Mutating a Nanobody Against GFA

Our starting design is a 118-residue nanobody directed at GFA, the glutathione-dependent formaldehyde-activating protein from Pseudomonadota.

Target sequence: MTQDYTGSCLCGAIAFELTGDIAAFFLCYCSRCRKGTGSAHAANLFAPDALIYWTRGAEHLRQYQHNNSRHCRSFCPTCASPMPQVQPDCIVIPAGCLDQVPEVPISAGICWSDRAKWVDGIAAADKTDGLPQNHSRR

Starting nanobody: QVQLQESGGGLVQPGGSLRLSCAASGSIFRILQTGWYRQVPGKERELVATISSKGRTRFADSARGRFTISRGNAKNTVYLQMNNLKPEDTAVYYCWSFVLGSSSPFTWGQGTQVTVSS

Predicted structure:
Amino acid sequence: MTQDYTGSCLCGAIAFELTGDIAAFFLCYCSRCRKGTGSAHAANLFAPDALIYWTRGAEHLRQYQHNNSRHCRSFCPTCASPMPQVQPDCIVIPAGCLDQVPEVPISAGICWSDRAKWVDGIAAADKTDGLPQNHSRR
Amino acid sequence: QVQLQESGGGLVQPGGSLRLSCAASGSIFRILQTGWYRQVPGKERELVATISSKGRTRFADSARGRFTISRGNAKNTVYLQMNNLKPEDTAVYYCWSFVLGSSSPFTWGQGTQVTVSS
């Protein structure tokens, strides 16, 4: 049976449905992916046989192709959310734009040697359930 | 730039059939996905059918079993065969395409009116 997903950008101007199997879930730590997300990595799902079904606002989508590389980003120009990218052989889906948990586990962290060094501290960092609280202790 | 031209709309009786065509021009782009939306006055656009570059298709529940979508031999033309038409199918039908090589990859045409009148 095919799997169905829904998703949208942050502002809601763009929405979609995705039908098909996800073949891989990669976290890419290369510098282009870090610059593209403004964060430690890009978390992307790769779906070579999926069909995307734009339910709202697909005409607003913009793409950026970085010269002399395979790096391409699809995004909402209003809120900057990364959006699915349709490629000739695959749909590339930013995991954060999906409403459901992907049914595949993370396959790998790729380009790991390029990671920002602060990534190594994430596991040890304090975790809070909300915003950090001020403490008056000294 | 890619331009889309719809044709094949018109007035038809309930139970009838129409074949819509969508021709793409502007040949420097490759169409990766295409399909049809429709819009009823006062409502948001409804996705009717889509077809991928590999020929995979999906239909809205309202169209399943009555409509088929296909591509022409050159793959720059897409057809929507609509059978057993109902008054609820009355709408403006828009062809859309998702194309490679554009900073604005989604495009759609001017629309063609389909009217199913009892």

Residues are numbered sequentially along each chain, not by an antibody scheme. All structures and binding changes here come from computational prediction rather than measurement.

All three binding loops meet the target. CDR1 lies against target Leu51, Ile52 and Val86 through Pro88. CDR2 offers positive side chains to target Glu17 and Asp49, while CDR3 runs along target Ala58, Glu59 and Leu61 through Gln63. The framework reaches target Tyr53 and Trp54. Each variant mutates the template, meaning the best nanobody so far.

1. Is predicted binding lower or higher after L32I? Result: Lower. In CDR1, Leu32 rests against target Val86, Gln87 and Pro88, but with isoleucine the nanobody cannot be placed reliably. The two are similarly hydrophobic, so shape may matter, though no new contacts are available to confirm it. Leucine stays.

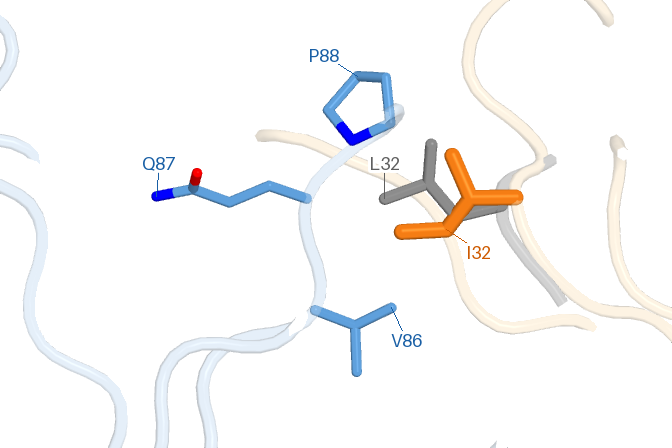
L32I, with the old side chain gray, the new one orange, and target Val86, Gln87 and Pro88 blue. Here and below, any dashes link polar atoms that lie close in one sampled model; the description keeps to bonds found in a majority of the models.

2. Say we engineer S103R into CDR3. Gain, loss, or no real change? Result: A predicted loss. Binder Ser103 shares a backbone hydrogen bond with target Gln63. Arginine could in principle keep it, but the modelled complex becomes uncertain, leaving the loss unexplained. The template stands.

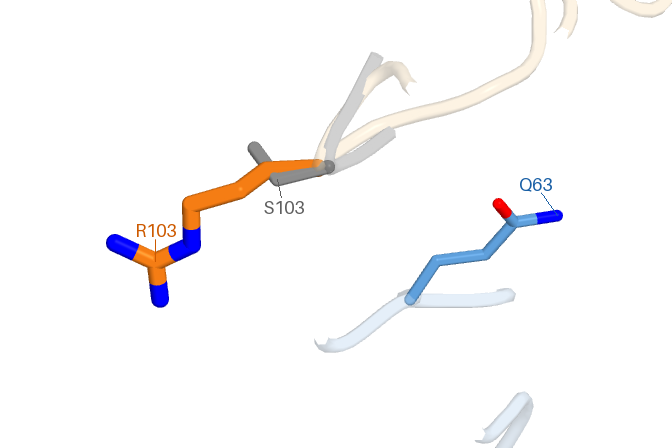
S103R beside target Gln63.

3. Does L32Y reduce binding? Result: No, predicted binding holds. Tyrosine covers the same target residues as leucine, Val86 through Pro88, so there appears to be room for a ring. Elsewhere, binder Arg56 gains a salt bridge to target Asp49, while binder Arg58 and Phe98 lose some packing. The template keeps leucine.

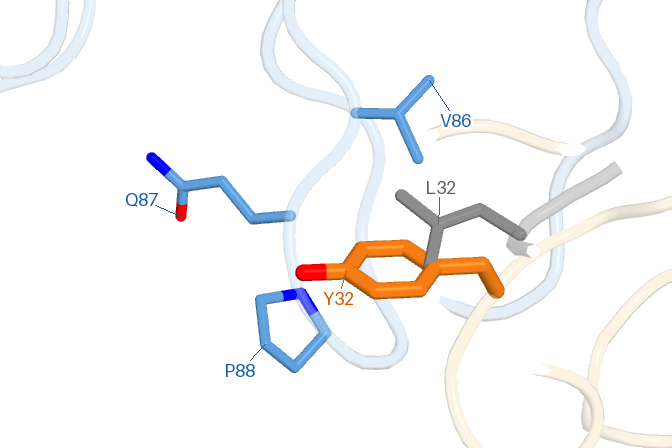
L32Y with target Val86, Gln87 and Pro88.

4. Would R58F tighten or loosen the grip? Result: Loosen it, by prediction. In CDR2, Arg58 forms a salt bridge with target Glu17, hydrogen-bonds to Thr19 and lies across Leu51 and Tyr53. The variant has no dependable placement, plausibly because phenylalanine can supply neither polar interaction. Arginine stays.

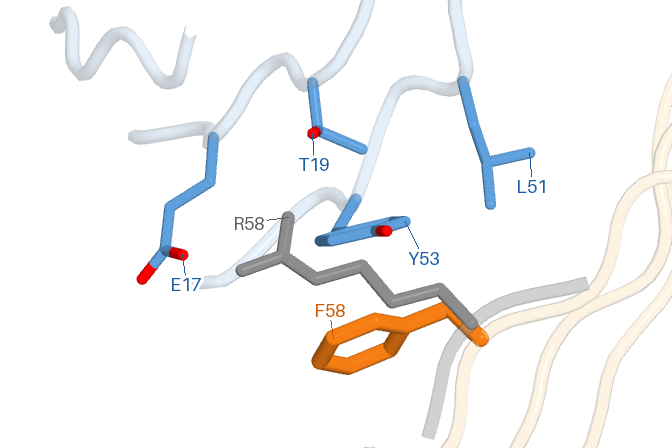
R58F among target Glu17, Thr19, Leu51 and Tyr53.

5. If we swap in F106G, does the nanobody hold on any differently? Result: Yes, it is predicted to lose hold. Phe106 in CDR3 leans on Ala58 and Glu59 in a target helix. Glycine removes the ring and frees the backbone, and either change could explain why the complex is now uncertain. The variant is dropped.

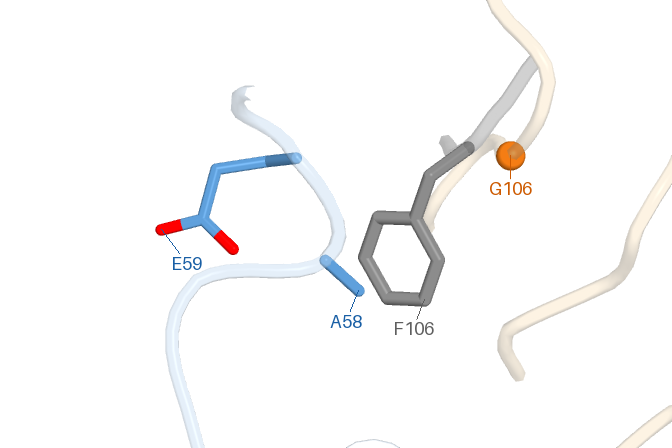
F106G beside target Ala58 and Glu59.

6. Is predicted binding lower or higher after F106D? Result: Far lower. Again the ring against target Ala58 and Glu59 is gone, and no trustworthy arrangement emerges. Aspartate would also put a negative charge near that glutamate, which may be why it fares worse than glycine. Phenylalanine stays.

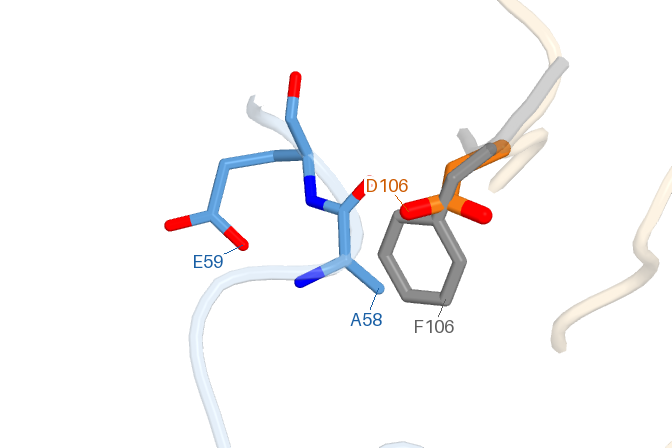
F106D beside target Ala58 and Glu59.

7. Say we put S52G into CDR2. Gain, loss, or no real change? Result: No real change is predicted. Serine and glycine both only graze target Leu51, suggesting that the hydroxyl contributes little. Binder Arg58 loses its contact with that leucine at no evident cost. The template is unchanged.

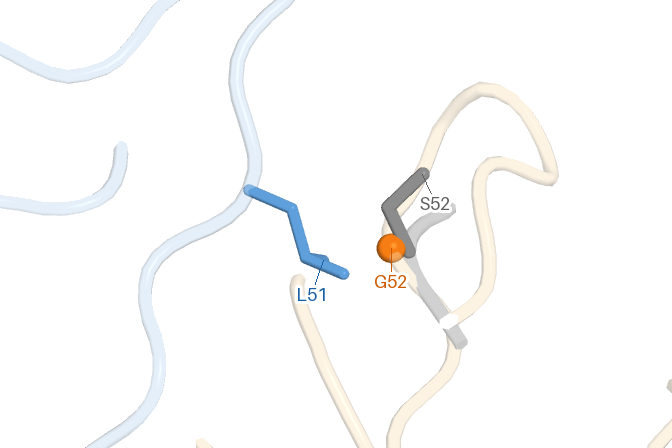
S52G near target Leu51.

8. Does L32T reduce binding? Result: No, it increases predicted binding. Threonine keeps leucine's contacts with target Val86, Gln87 and Pro88 and adds a hydrogen bond to the Val86 backbone. Its methyl and hydroxyl groups may suit this mix of nonpolar side chains and accessible backbone. Binder Ser53 and Val99 also gain hydrogen bonds, to target Pro88 and Gln63 respectively, while binder Ser104 loses one to target Arg62, so the benefit may involve a wider adjustment. L32T joins the template.

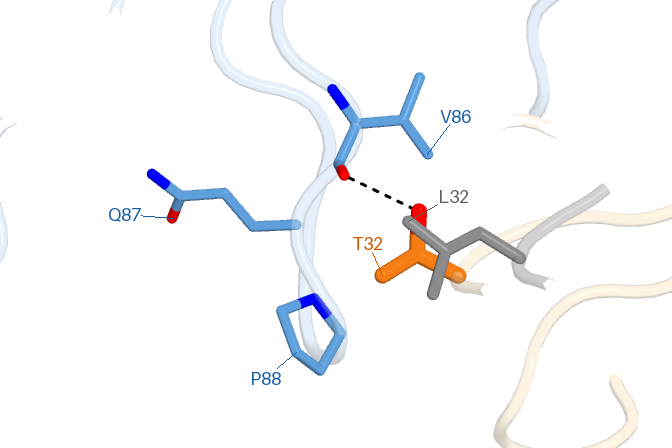
L32T with target Val86, Gln87 and Pro88.

9. Would S104Y tighten or loosen the modelled grip? Result: Neither, likely. Ser104 in CDR3 now only brushes target Leu61 and Arg62. Tyrosine settles against that arginine, but losses elsewhere, including binder Lys54's salt bridge to target Asp89, may offset the added contact. Serine stays.

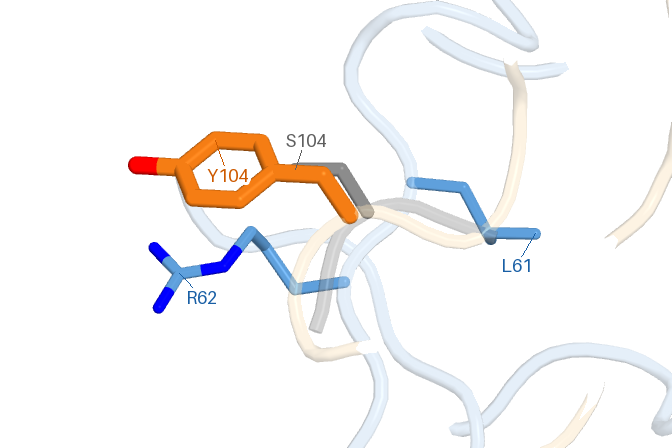
S104Y near target Leu61 and Arg62.

10. If we swap in L100F, does the nanobody hold on any differently? Result: Yes, it is predicted to hold on better. Leu100 in CDR3 contacts target Gln85 and Pro88, whereas phenylalanine meets Cys72, Gln87 and Pro88. The broad ring probably covers this partly nonpolar patch more fully. Meanwhile, binder Lys54 switches its salt bridge from target Asp89 to Asp49, and binder Arg58 regains contact with target Tyr53. L100F is carried forward with L32T.

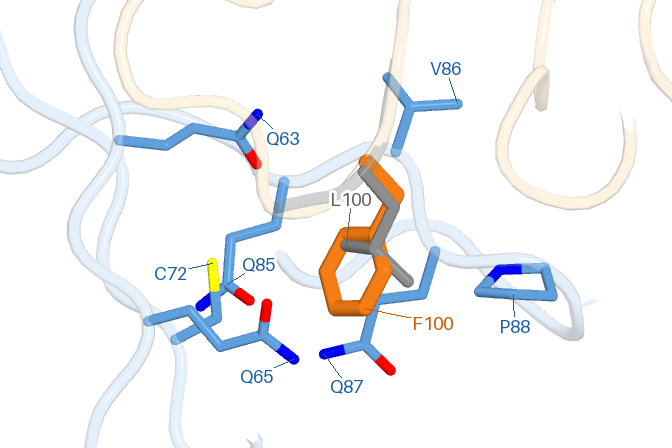
L100F among target residues including Cys72, Gln85, Gln87 and Pro88.

11. On this template, is predicted binding lower or higher after S103R? Result: Neither; essentially the same. Arginine preserves serine's backbone bond to target Gln63, and framework Arg45 gains a salt bridge to target Glu59. This mutation hurt the starting design, so its effect appears to depend on the surrounding sequence. It is not kept.

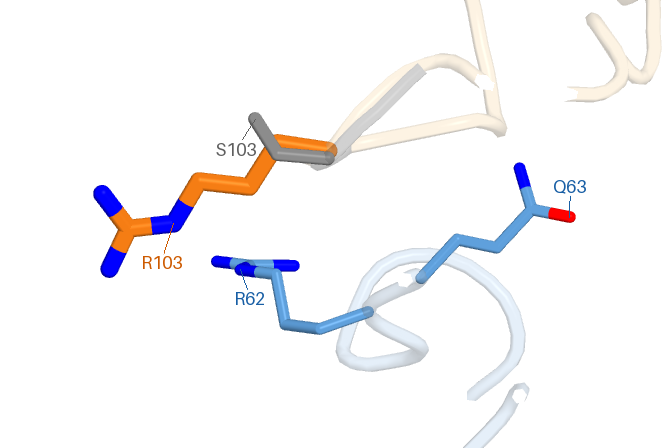
S103R with target Arg62 and Gln63.

12. Say we engineer Q33D into CDR1. Gain, loss, or no real change? Result: A predicted gain. Glutamine hydrogen-bonds to the backbone of target Ile52, while the shorter aspartate sits against target Val86. Binder Arg56 takes over from Lys54 in the salt bridge to target Asp49. These contacts do not readily explain the gain, since a charged group is no natural partner for valine. Q33D joins the template.

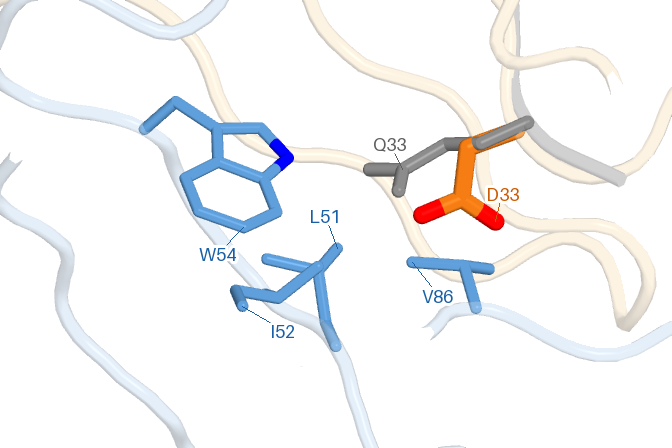
Q33D among target Leu51, Ile52, Trp54 and Val86.

13. Does F98L reduce binding? Result: No, binding is expected to hold. Phe98 in CDR3 touches target Gln63 and Val86, and leucine touches target Trp54 and Val86. Hydrophobic bulk seems sufficient here, with or without a ring. The template retains phenylalanine.

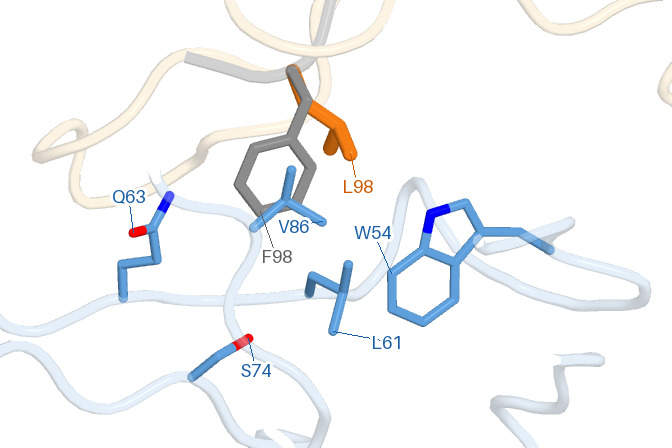
F98L among target Trp54, Leu61, Gln63, Ser74 and Val86.

14. With Q33D in place, would S103R tighten or loosen the modelled grip? Result: Neither, likely. The bond to target Gln63 persists, and arginine adds no contact. A link between backbones can accommodate either side chain, at least in this setting. Serine stays.

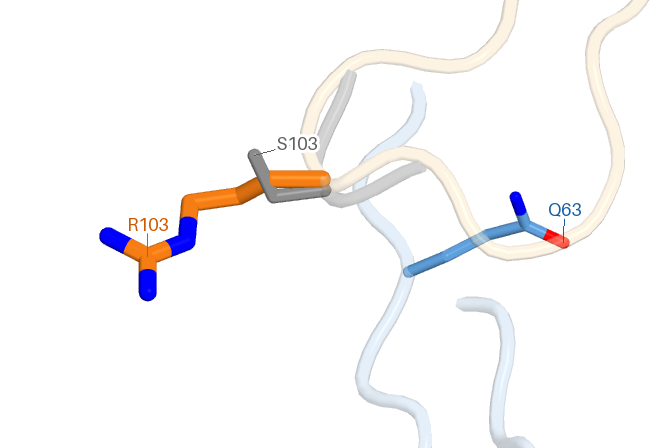
S103R beside target Gln63.

15. If we swap in T32Q, does the nanobody hold on any differently? Result: Yes, its predicted hold weakens. Binder Thr32 nestles against target Val86, Gln87 and Pro88, though now without its earlier hydrogen bond. Glutamine only skims them, suggesting that polarity cannot substitute for fit. Threonine stays.

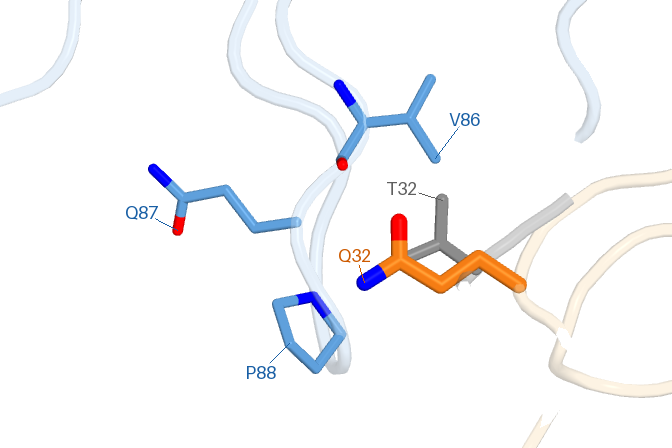
T32Q with target Val86, Gln87 and Pro88.

16. Is predicted binding lower or higher after T32R? Result: Lower. Arginine still meets target Val86, Gln87 and Pro88, so the local contacts do not explain the drop. Binder Arg56 loses its packing and salt bridge with target Asp49, which may contribute, although binder Lys54 picks up the bridge. The template stands.

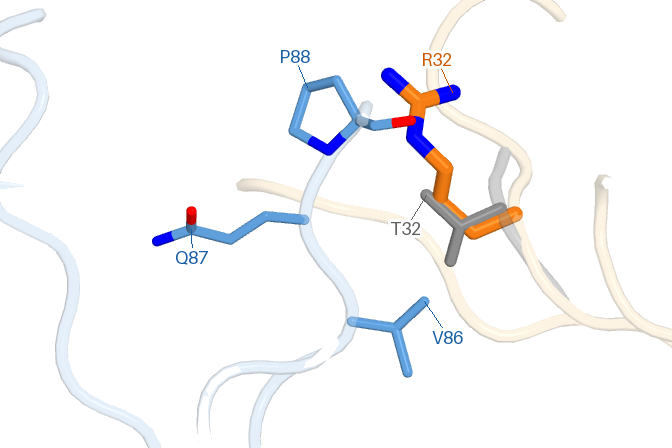
T32R with target Val86, Gln87 and Pro88.

The best design overall is L32T+Q33D+L100F, predicted to bind far better than the starting nanobody.

Final sequence: QVQLQESGGGLVQPGGSLRLSCAASGSIFRITDTGWYRQVPGKERELVATISSKGRTRFADSARGRFTISRGNAKNTVYLQMNNLKPEDTAVYYCWSFVFGSSSPFTWGQGTQVTVSS

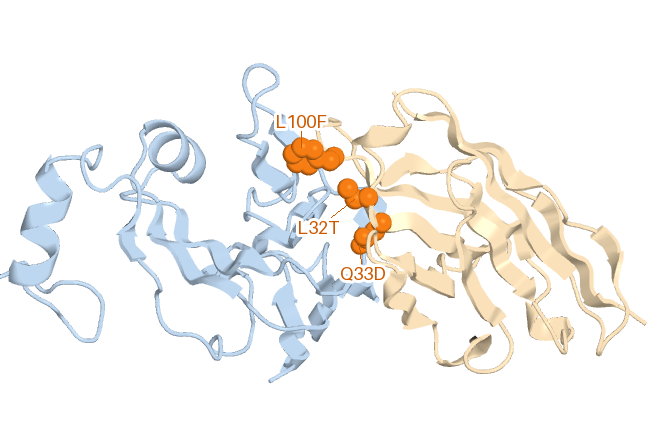
The whole final complex, with the target pale blue, the nanobody pale orange and the L32T+Q33D+L100F side chains as orange spheres.

What, then, does this target want from a binder? Around target Val86 through Pro88, the predictions favor threonine at binder position 32, aspartate at 33 and phenylalanine at 100. They also favor keeping binder Arg58 opposite target Glu17 and binder Phe106 against the target helix. In the final model, binder Arg56 pairs with target Asp49, and the CDR3 backbone hydrogen-bonds to target Gln63.

The binder tolerates glycine at 52, leucine at 98 and tyrosine at 104 without predicted benefit, and arginine at 103 only in the improved templates. The predictions argue against isoleucine, glutamine or arginine at 32, phenylalanine at 58, and glycine or especially aspartate at 106.